A nanobody against a DUF4911 domain

A phenylalanine on a helix of the DUF4911 domain-containing protein from Halobacteroidaceae offers a broad hydrophobic face to a binder. Isoleucine, alanine and tyrosine extend the patch along that helix, and a second helix, rich in charged residues, borders it. Every verdict on binding here rests on computed structures and their evaluation, with nothing measured.

Target: MTSTSIIKIKVPKQELAFIDKIIKAYEGLAMVTVIGTEGEIGLLRLEVTSGTKEDILKIIKDLQKKVNLEIVKK

Starting nanobody: EVQLVESGGGVVQPGGSLRLSCAASGSSFEILVMAWYRQAPGKQRELVALITFTDLIYSADSVKGRFTISRVNAKDTVYLQMNSLRPEDTALYYCYMLIKRGGSYEEYWGQGTLVTVSS

In silico complex, binder last:
């Protein structure tokens, strides 16, 4: 059974375009939506499947090494 | 201003090997993602392998263990080593790079190099 779940992340708003593009380069792993901004913080919604969630979390954790990125909802 | 030059495609027998290369030319850029995609006739383009500026590697399940992506930063070059080639690997292979330039993020695609695997 394939199900979907939502990961929400916060990044500095100047990094929104970078994060959006780099995740989209992993064609088919997640559907990425920029939800909006609150002040200097950008919000991204990542829709994943049970089959892609682990890969996406690995990518996000690697990006946290270079970007101030917070996982808000898994 | 940025150009991607691909090479290394060709015709090989099943079980053979090929090495694709792609170099970015130009100045004043930082390469964030390098990847290889492929498209067989009548099929959608698919990601084959990807490497990031942090050296995190991703490969499609269909090529894991057979294809290896690598890069040489000093030459702005990405490689795809393709081993144990199968007829289903036949496709037009495209180089992709996500590049940061002057505060902007730009996507670049190569023109494609054909790989044909047949006996």
């Amino acid at each position: 059974m394939t199900s979907t779940s939502i990961i929400k992340i916060k990044v500095p708003k100047q990094e929104l375009a970078f994060i959006d593009k780099i995740i989209k380069a992993y064609e088919g792993l997640a559907m990425v939506t920029v939800i909006g901004t609150e002040g200097e913080i950008g919000l991204l919604r990542l829709e994943v499947t049970s089959g892609t969630k682990e890969d996406i979390l690995k990518i996000i954790k690697d990006l946290q090494k270079k970007v101030n990125l917070e996982i808000v909802k898994k | 201003e940025v150009q991607l030059v691909e090479s290394g495609g060709g015709v090989v027998q099943p079980g053979g090997s090929l090495r694709l290369s792609c170099a970015a030319s130009g100045s004043s850029f930082e390469i964030l993602v390098m990847a290889w995609y492929r498209q067989a006739p009548g099929k959608q383009r698919e990601l084959v392998a990807l490497i990031t500026f942090t050296d995190l590697i991703y490969s499609a399940d269909s090529v894991k263990g057979r294809f290896t992506i690598s890069r040489v930063n000093a030459k702005d070059t990405v490689y795809l080593q393709m081993n144990s080639l199968r007829p289903e690997d036949t496709a037009l292979y495209y180089c992709y790079m996500l590049i940061k330039r002057g505060g902007s993020y730009e996507e670049y695609w190569g023109q494609g190099t054909l790989v044909t695997v047949s006996s």

Numbering is sequential along each chain, not by an antibody scheme. Initially, the nanobody's CDR1 and CDR3 loops cover target Phe18, Lys21 and Ile22. CDR2 spans the helices, reaching Tyr26 and Asp62, while the framework meets Ala25 and Glu27. Each round makes substitutions in the nanobody and compares the result with the template, the best design so far.

1. As far as predicted binding goes, L32W, L56R and Y105F together are strongly detrimental. In the template, Leu32 touches target Phe18, Leu56 meets Ile59 and Asp62, and Tyr105 covers Ala17, Phe18 and Lys21. The variant finds no reliable placement, so the effects of added bulk, a new charge and a missing hydroxyl cannot be separated.

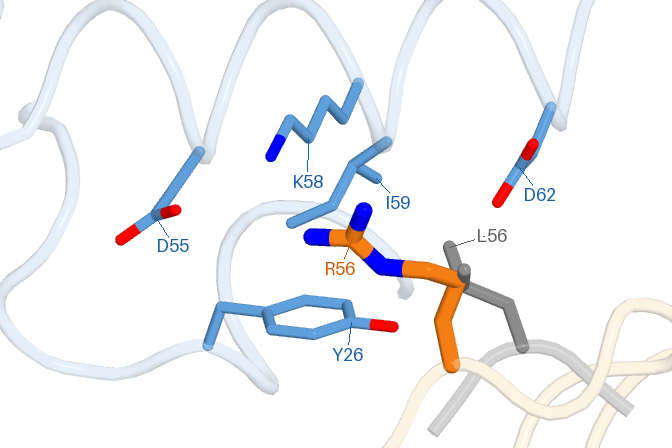
L56R near target Ile59 and Asp62, with the old side chain gray, the new one orange and target residues blue. In every panel, a dashed line is a polar contact in that particular model; the text follows the consensus of the predictions, so the two can differ.

2. The T52N variant is predicted to associate more readily than the template, and replaces it. In CDR2, Thr52 only grazes target Tyr26 and Asp62, whereas Asn52 hydrogen-bonds to Tyr26. The amide's longer reach probably helps, and the neighbouring Phe53 gains contact with target Leu63.

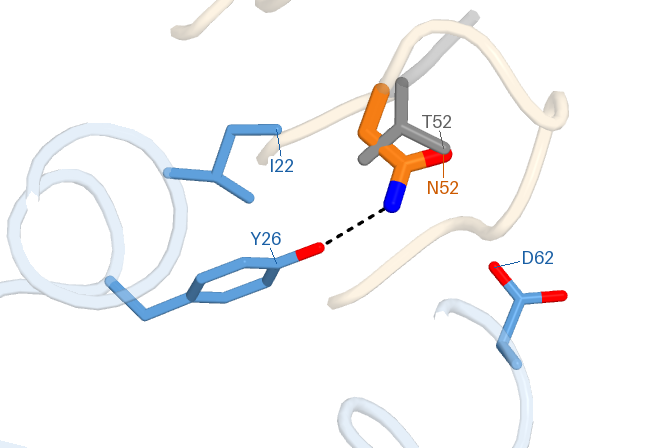
T52N beside target Ile22, Tyr26 and Asp62.

3. With L56Y, modelled binding stays about where it was. The CDR2 tyrosine keeps leucine's contacts with target Ile59 and Asp62 and adds Lys58. There seems to be room for a ring but little reward, and Leu56 stays.

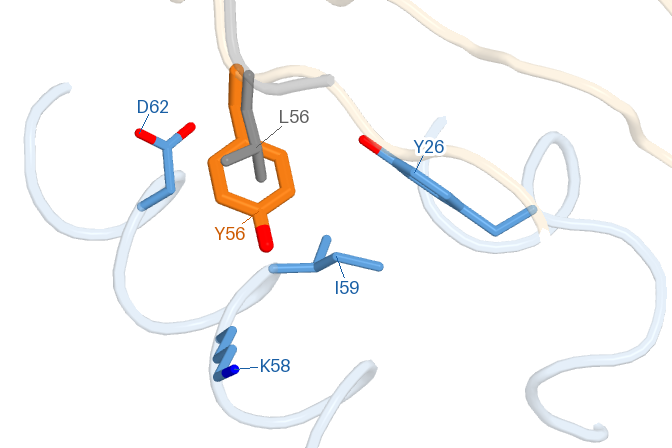
L56Y against target Lys58, Ile59 and Asp62.

4. The N52W variant shows greatly reduced predicted binding. Tryptophan replaces the amide bonded to target Tyr26, and the complex has no dependable arrangement. The indole is probably too large for this spot between the helices.

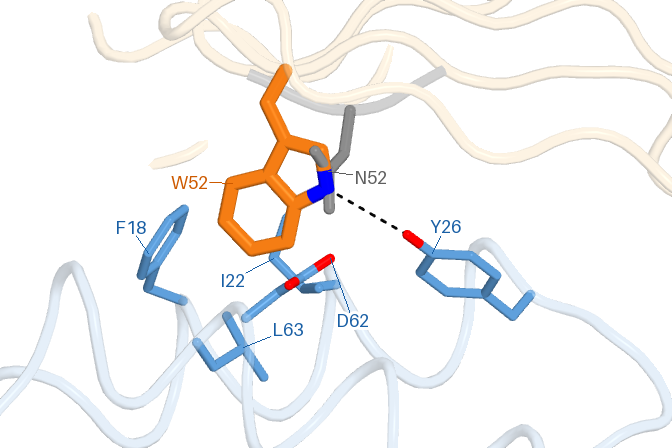
N52W among target Phe18, Ile22, Tyr26, Asp62 and Leu63.

5. T54E is a predicted gain for binding and enters the template. Thr54 in CDR2 hydrogen-bonds to target Asp62, while Glu54 lies against that residue and forms a salt bridge with Lys65. The bridge appears to outweigh the closeness of like charges, though other contacts also shift. Nanobody Glu30 pairs with target Lys66, Arg45 loses its bridge to Glu27, and Asn52 trades Tyr26 for a hydrogen bond to Asp62.

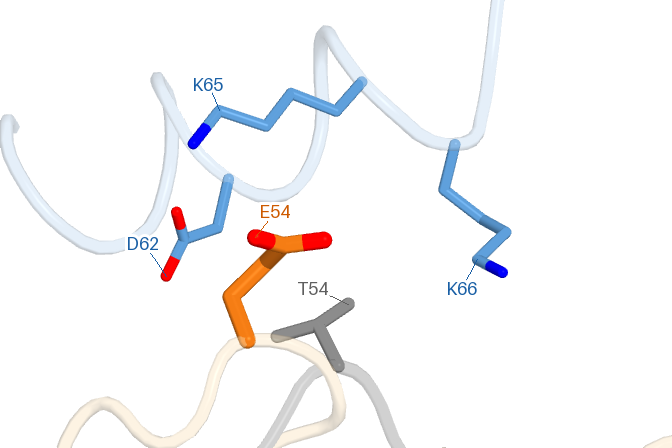
T54E beside target Asp62, Lys65 and Lys66.

6. For modelled binding, N52T, E54T and L98K together are highly detrimental. The first two undo the accepted substitutions, and the third charges a CDR3 position that rests on target Phe18, Lys21 and Ile22. No convincing complex emerges. Since this is the starting design with only Lys98 added, a positive charge between hydrophobic groups and Lys21 is a plausible difficulty.

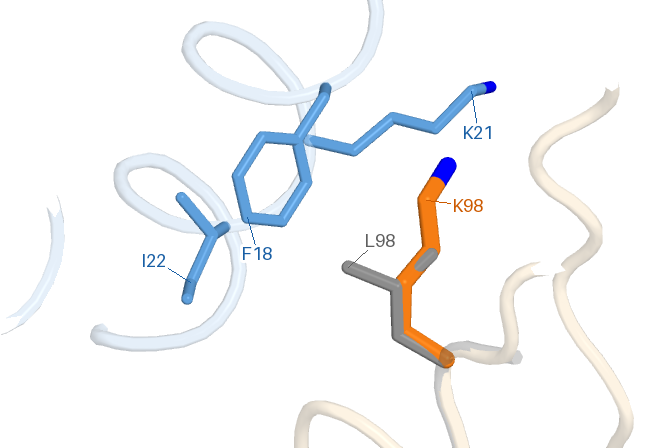
L98K laid onto the template's pose, near target Phe18, Lys21 and Ile22.

7. The L98V variant is expected to associate less readily than the template. Valine still touches target Phe18 and Ile22 but no longer reaches Lys21, and a new contact between nanobody Tyr105 and target Glu15 does not compensate. Leucine's length seems to matter as well as its hydrophobicity.

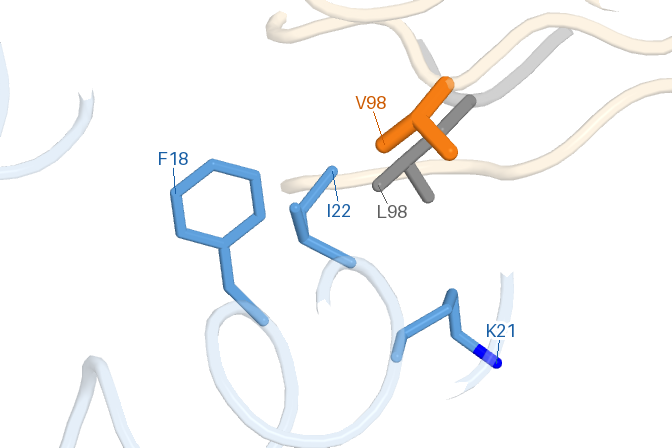
L98V facing target Phe18, Lys21 and Ile22.

8. When N52F, E54T and L98K are combined, predicted binding gets much worse. The variant gives up the side chains that bond to target Asp62 and Lys65, again sets lysine beside Lys21, and lacks a trustworthy pose. Round 6 fares similarly without Phe52, so little can be learned about that ring.

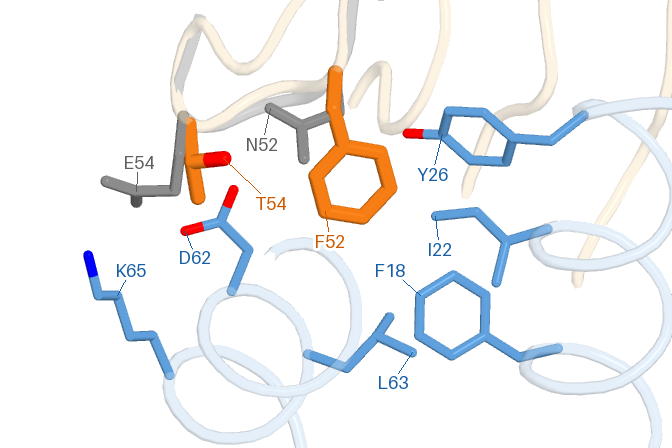
N52F and E54T laid onto the template's pose, near target Tyr26, Asp62 and Lys65.

9. The I99V variant shows essentially unchanged predicted binding and is not kept. Neither side chain at this CDR3 position makes lasting contact with the target, which may be why losing a methyl group matters so little.

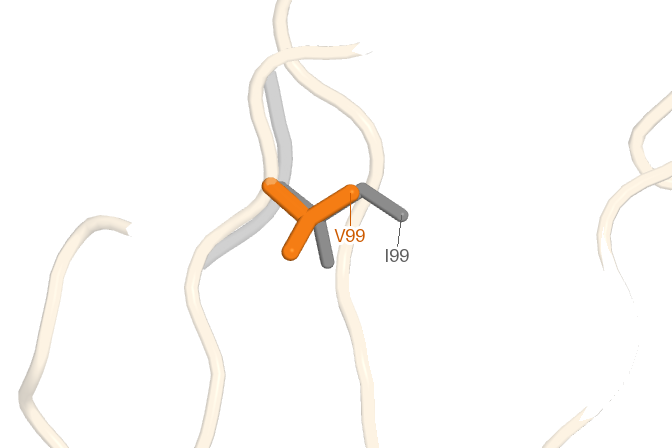
I99V, with no target residue close enough to draw.

10. E106L is neutral for modelled binding and is set aside. Neither residue at this CDR3 position holds a contact with the target. Nearby, Glu107 loses its salt bridge to target Lys21 while Tyr105 gains a backbone hydrogen bond to it, perhaps an even exchange.

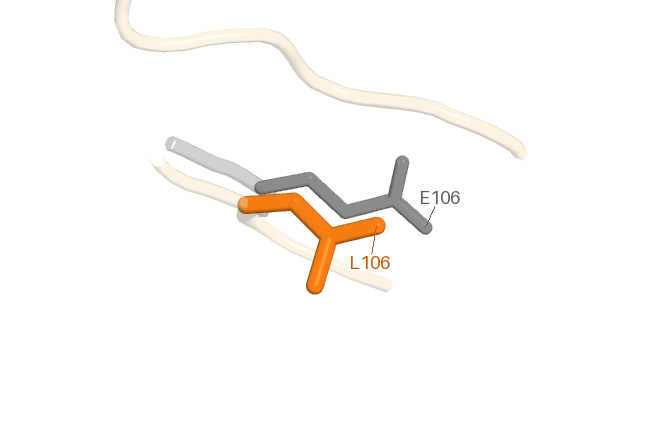
E106L, with no target residue within drawing range.

11. V33Y, L50M and E54H are jointly very detrimental to predicted binding. Val33 in CDR1 sits against target Ile22, Leu50 in CDR2 against Ala25 and Tyr26, and Glu54 pairs with Lys65. The variant has no settled position. Crowding of the hydrophobic patch and loss of the charge pair are both possible causes.

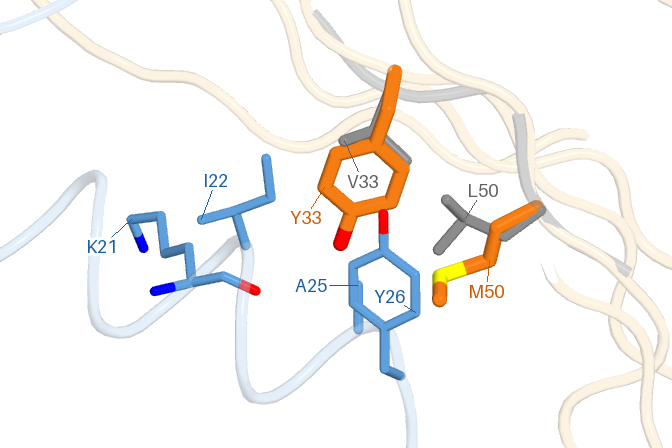
L50M and V33Y laid onto the template's pose, near target Ile22, Ala25 and Tyr26.

12. The variant with L32D, I99V and G102R is predicted to associate more readily and becomes the template. Asp32 in CDR1 keeps leucine's contacts with target Phe18 and Lys66 and adds a salt bridge to the lysine. Val99 and Arg102 have no persistent target contacts, but the intervening Lys100 now pairs with Glu15 and lies along Phe18 and Lys66. Meanwhile Tyr105 loses a hydrogen bond to Glu15. Better charge matching is a reasonable explanation, although no single substitution can be credited.

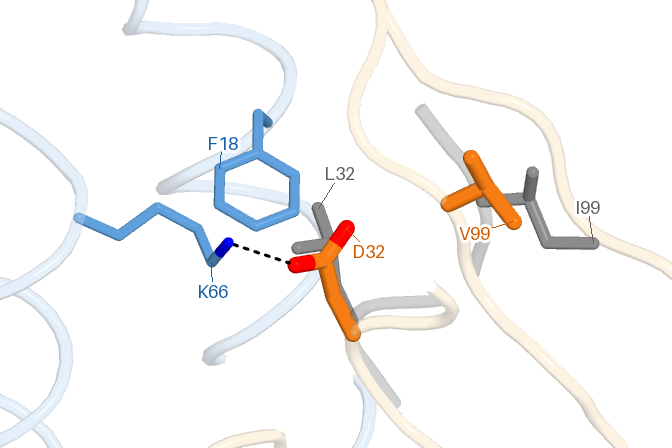
L32D and I99V, shown with target Phe18 and Lys66.

13. With L98N, computed binding gets far worse. Leu98 lies against target Lys21 and Ile22, whereas Asn98 merely brushes Ala17 and the nanobody adopts a different pose. Asparagine is close to leucine in size, which suggests that this position needs a nonpolar surface.

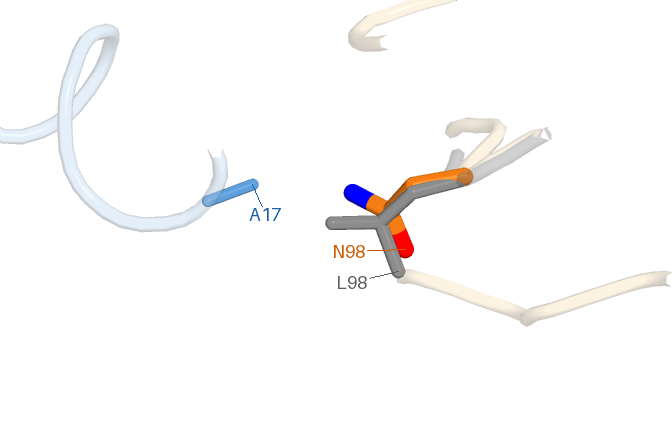
L98N near target Ala17, with the template laid onto the new pose.

14. The E107G variant shows sharply reduced predicted binding. Glycine removes the CDR3 salt bridge to target Lys21, and the docking becomes uncertain. Because round 10 loses that bridge without harm, the contact alone does not explain the result. Glycine may also loosen the loop.

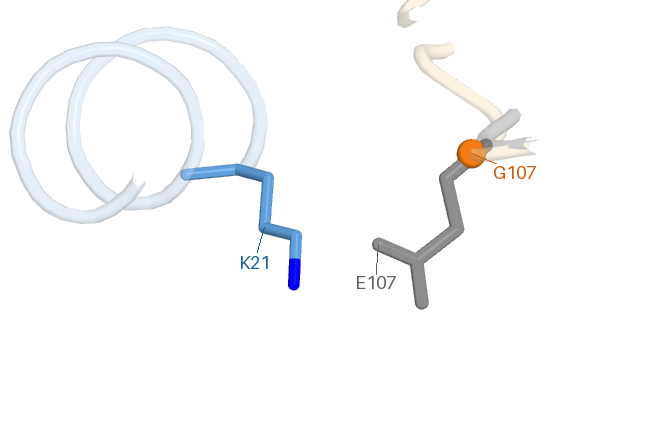
E107G laid onto the template's pose, beside target Lys21.

15. Together, L50D, N52D and Y105I are a large predicted loss for binding, with no credible pose. Asp50 puts a charge where leucine covers target Ala25 and Tyr26. Asp52 replaces a hydrogen-bond partner of Asp62 with a like charge, and Ile105 removes the ring over Ala17, Phe18 and Lys21. Either aspartate could be costly, but neither is tested alone.

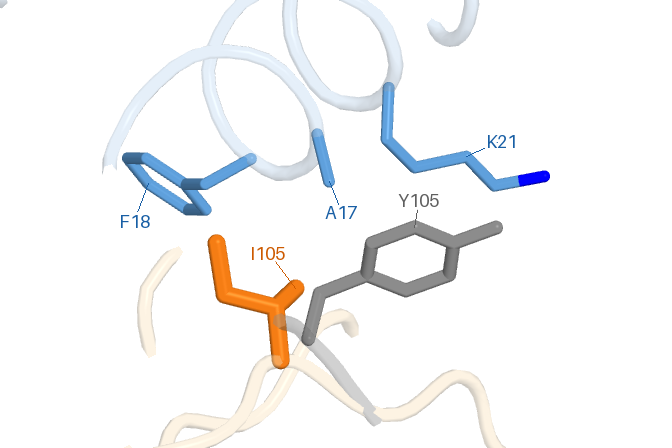
Y105I laid onto the template's pose, near target Ala17, Phe18 and Lys21.

16. As far as modelled binding goes, L98V, K100S and Y105K are severely detrimental. This CDR3 set shortens the leucine over target Ile22, removes the lysine paired with Glu15, and brings a positive charge near Lys21. The nanobody cannot be placed with assurance. L98V is unfavorable alone in round 7, but each substitution's share here is unknown.

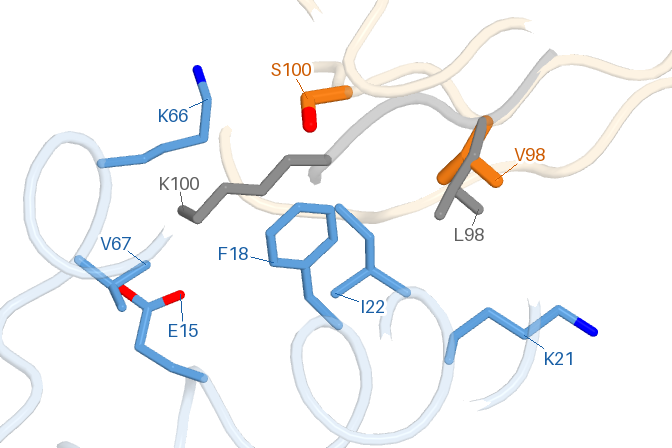
L98V and K100S laid onto the template's pose, near target Glu15, Phe18, Lys21, Ile22 and Lys66.

17. The Y105V variant is expected to associate about as readily as the template, which stands. Valine touches target Ala17, Phe18 and Lys21 just as tyrosine does, so an aromatic ring appears dispensable. Nanobody Glu107 gains packing against Lys21, while Leu98 loses contact with Ile22.

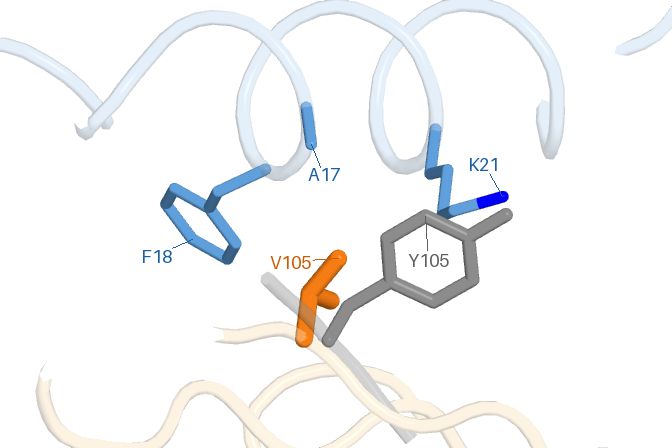
Y105V against target Ala17, Phe18 and Lys21.

18. With N52T, E54N and Y105P, predicted binding gets worse. Thr52 and Asn54 both hydrogen-bond to target Asp62, and Pro105 keeps tyrosine's partners. However, the bridge to Lys65 disappears, and nanobody Asp32 and Lys100 no longer lie against Lys66. A looser hold on these lysines may explain the decline, though the substitutions are not separated.

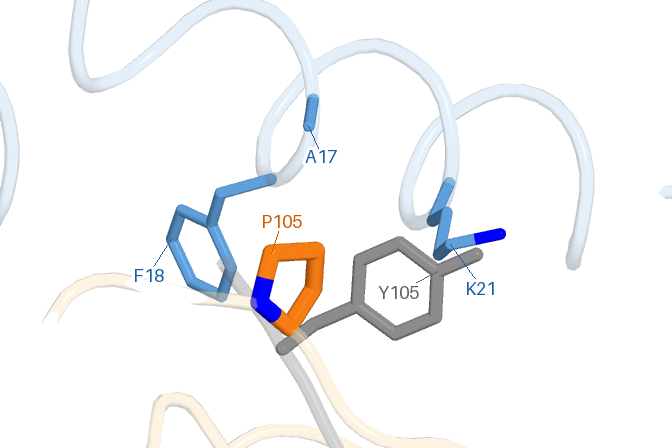
Y105P beside target Ala17, Phe18 and Lys21.

The best design is the template from round 12, carrying L32D, T52N, T54E, I99V and G102R. It is predicted to bind far better than the starting nanobody, with a confidently modelled interface.

Final nanobody: EVQLVESGGGVVQPGGSLRLSCAASGSSFEIDVMAWYRQAPGKQRELVALINFEDLIYSADSVKGRFTISRVNAKDTVYLQMNSLRPEDTALYYCYMLVKRRGSYEEYWGQGTLVTVSS

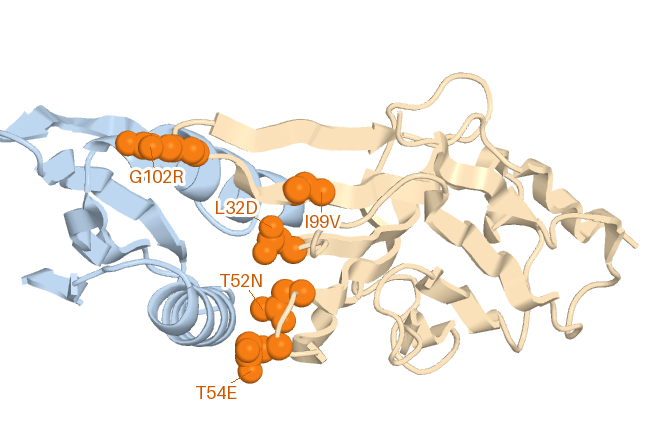
The final complex, with the target pale blue, the nanobody pale orange and side chains that differ from the start as orange spheres.

The predictions favor a nonpolar centre surrounded by matched charges. Nanobody Leu98 covers target Lys21 and Ile22, and both a shorter and a polar replacement fare worse. Val33, Leu50 and Tyr58 cover Ile22, Ala25, Tyr26 and Leu29, while framework Tyr37 and Leu47 hold the region around Glu27, though none of these is tested alone. Position 105 accepts tyrosine or valine over Phe18, and position 56 accepts leucine or tyrosine over Ile59.

At the rim, the models favor a compact polar Asn52 near target Asp62 and acidic side chains facing the target's lysines: Glu54 for Lys65, Glu30 and Asp32 for Lys66, and Glu107 for Lys21. Nanobody Lys100 supplies the opposite charge for Glu15. The predictions argue against tryptophan at 52, glycine at 107 and, less directly, charge at 98, and they offer little for lone substitutions at 99 or 106, which stay clear of the target.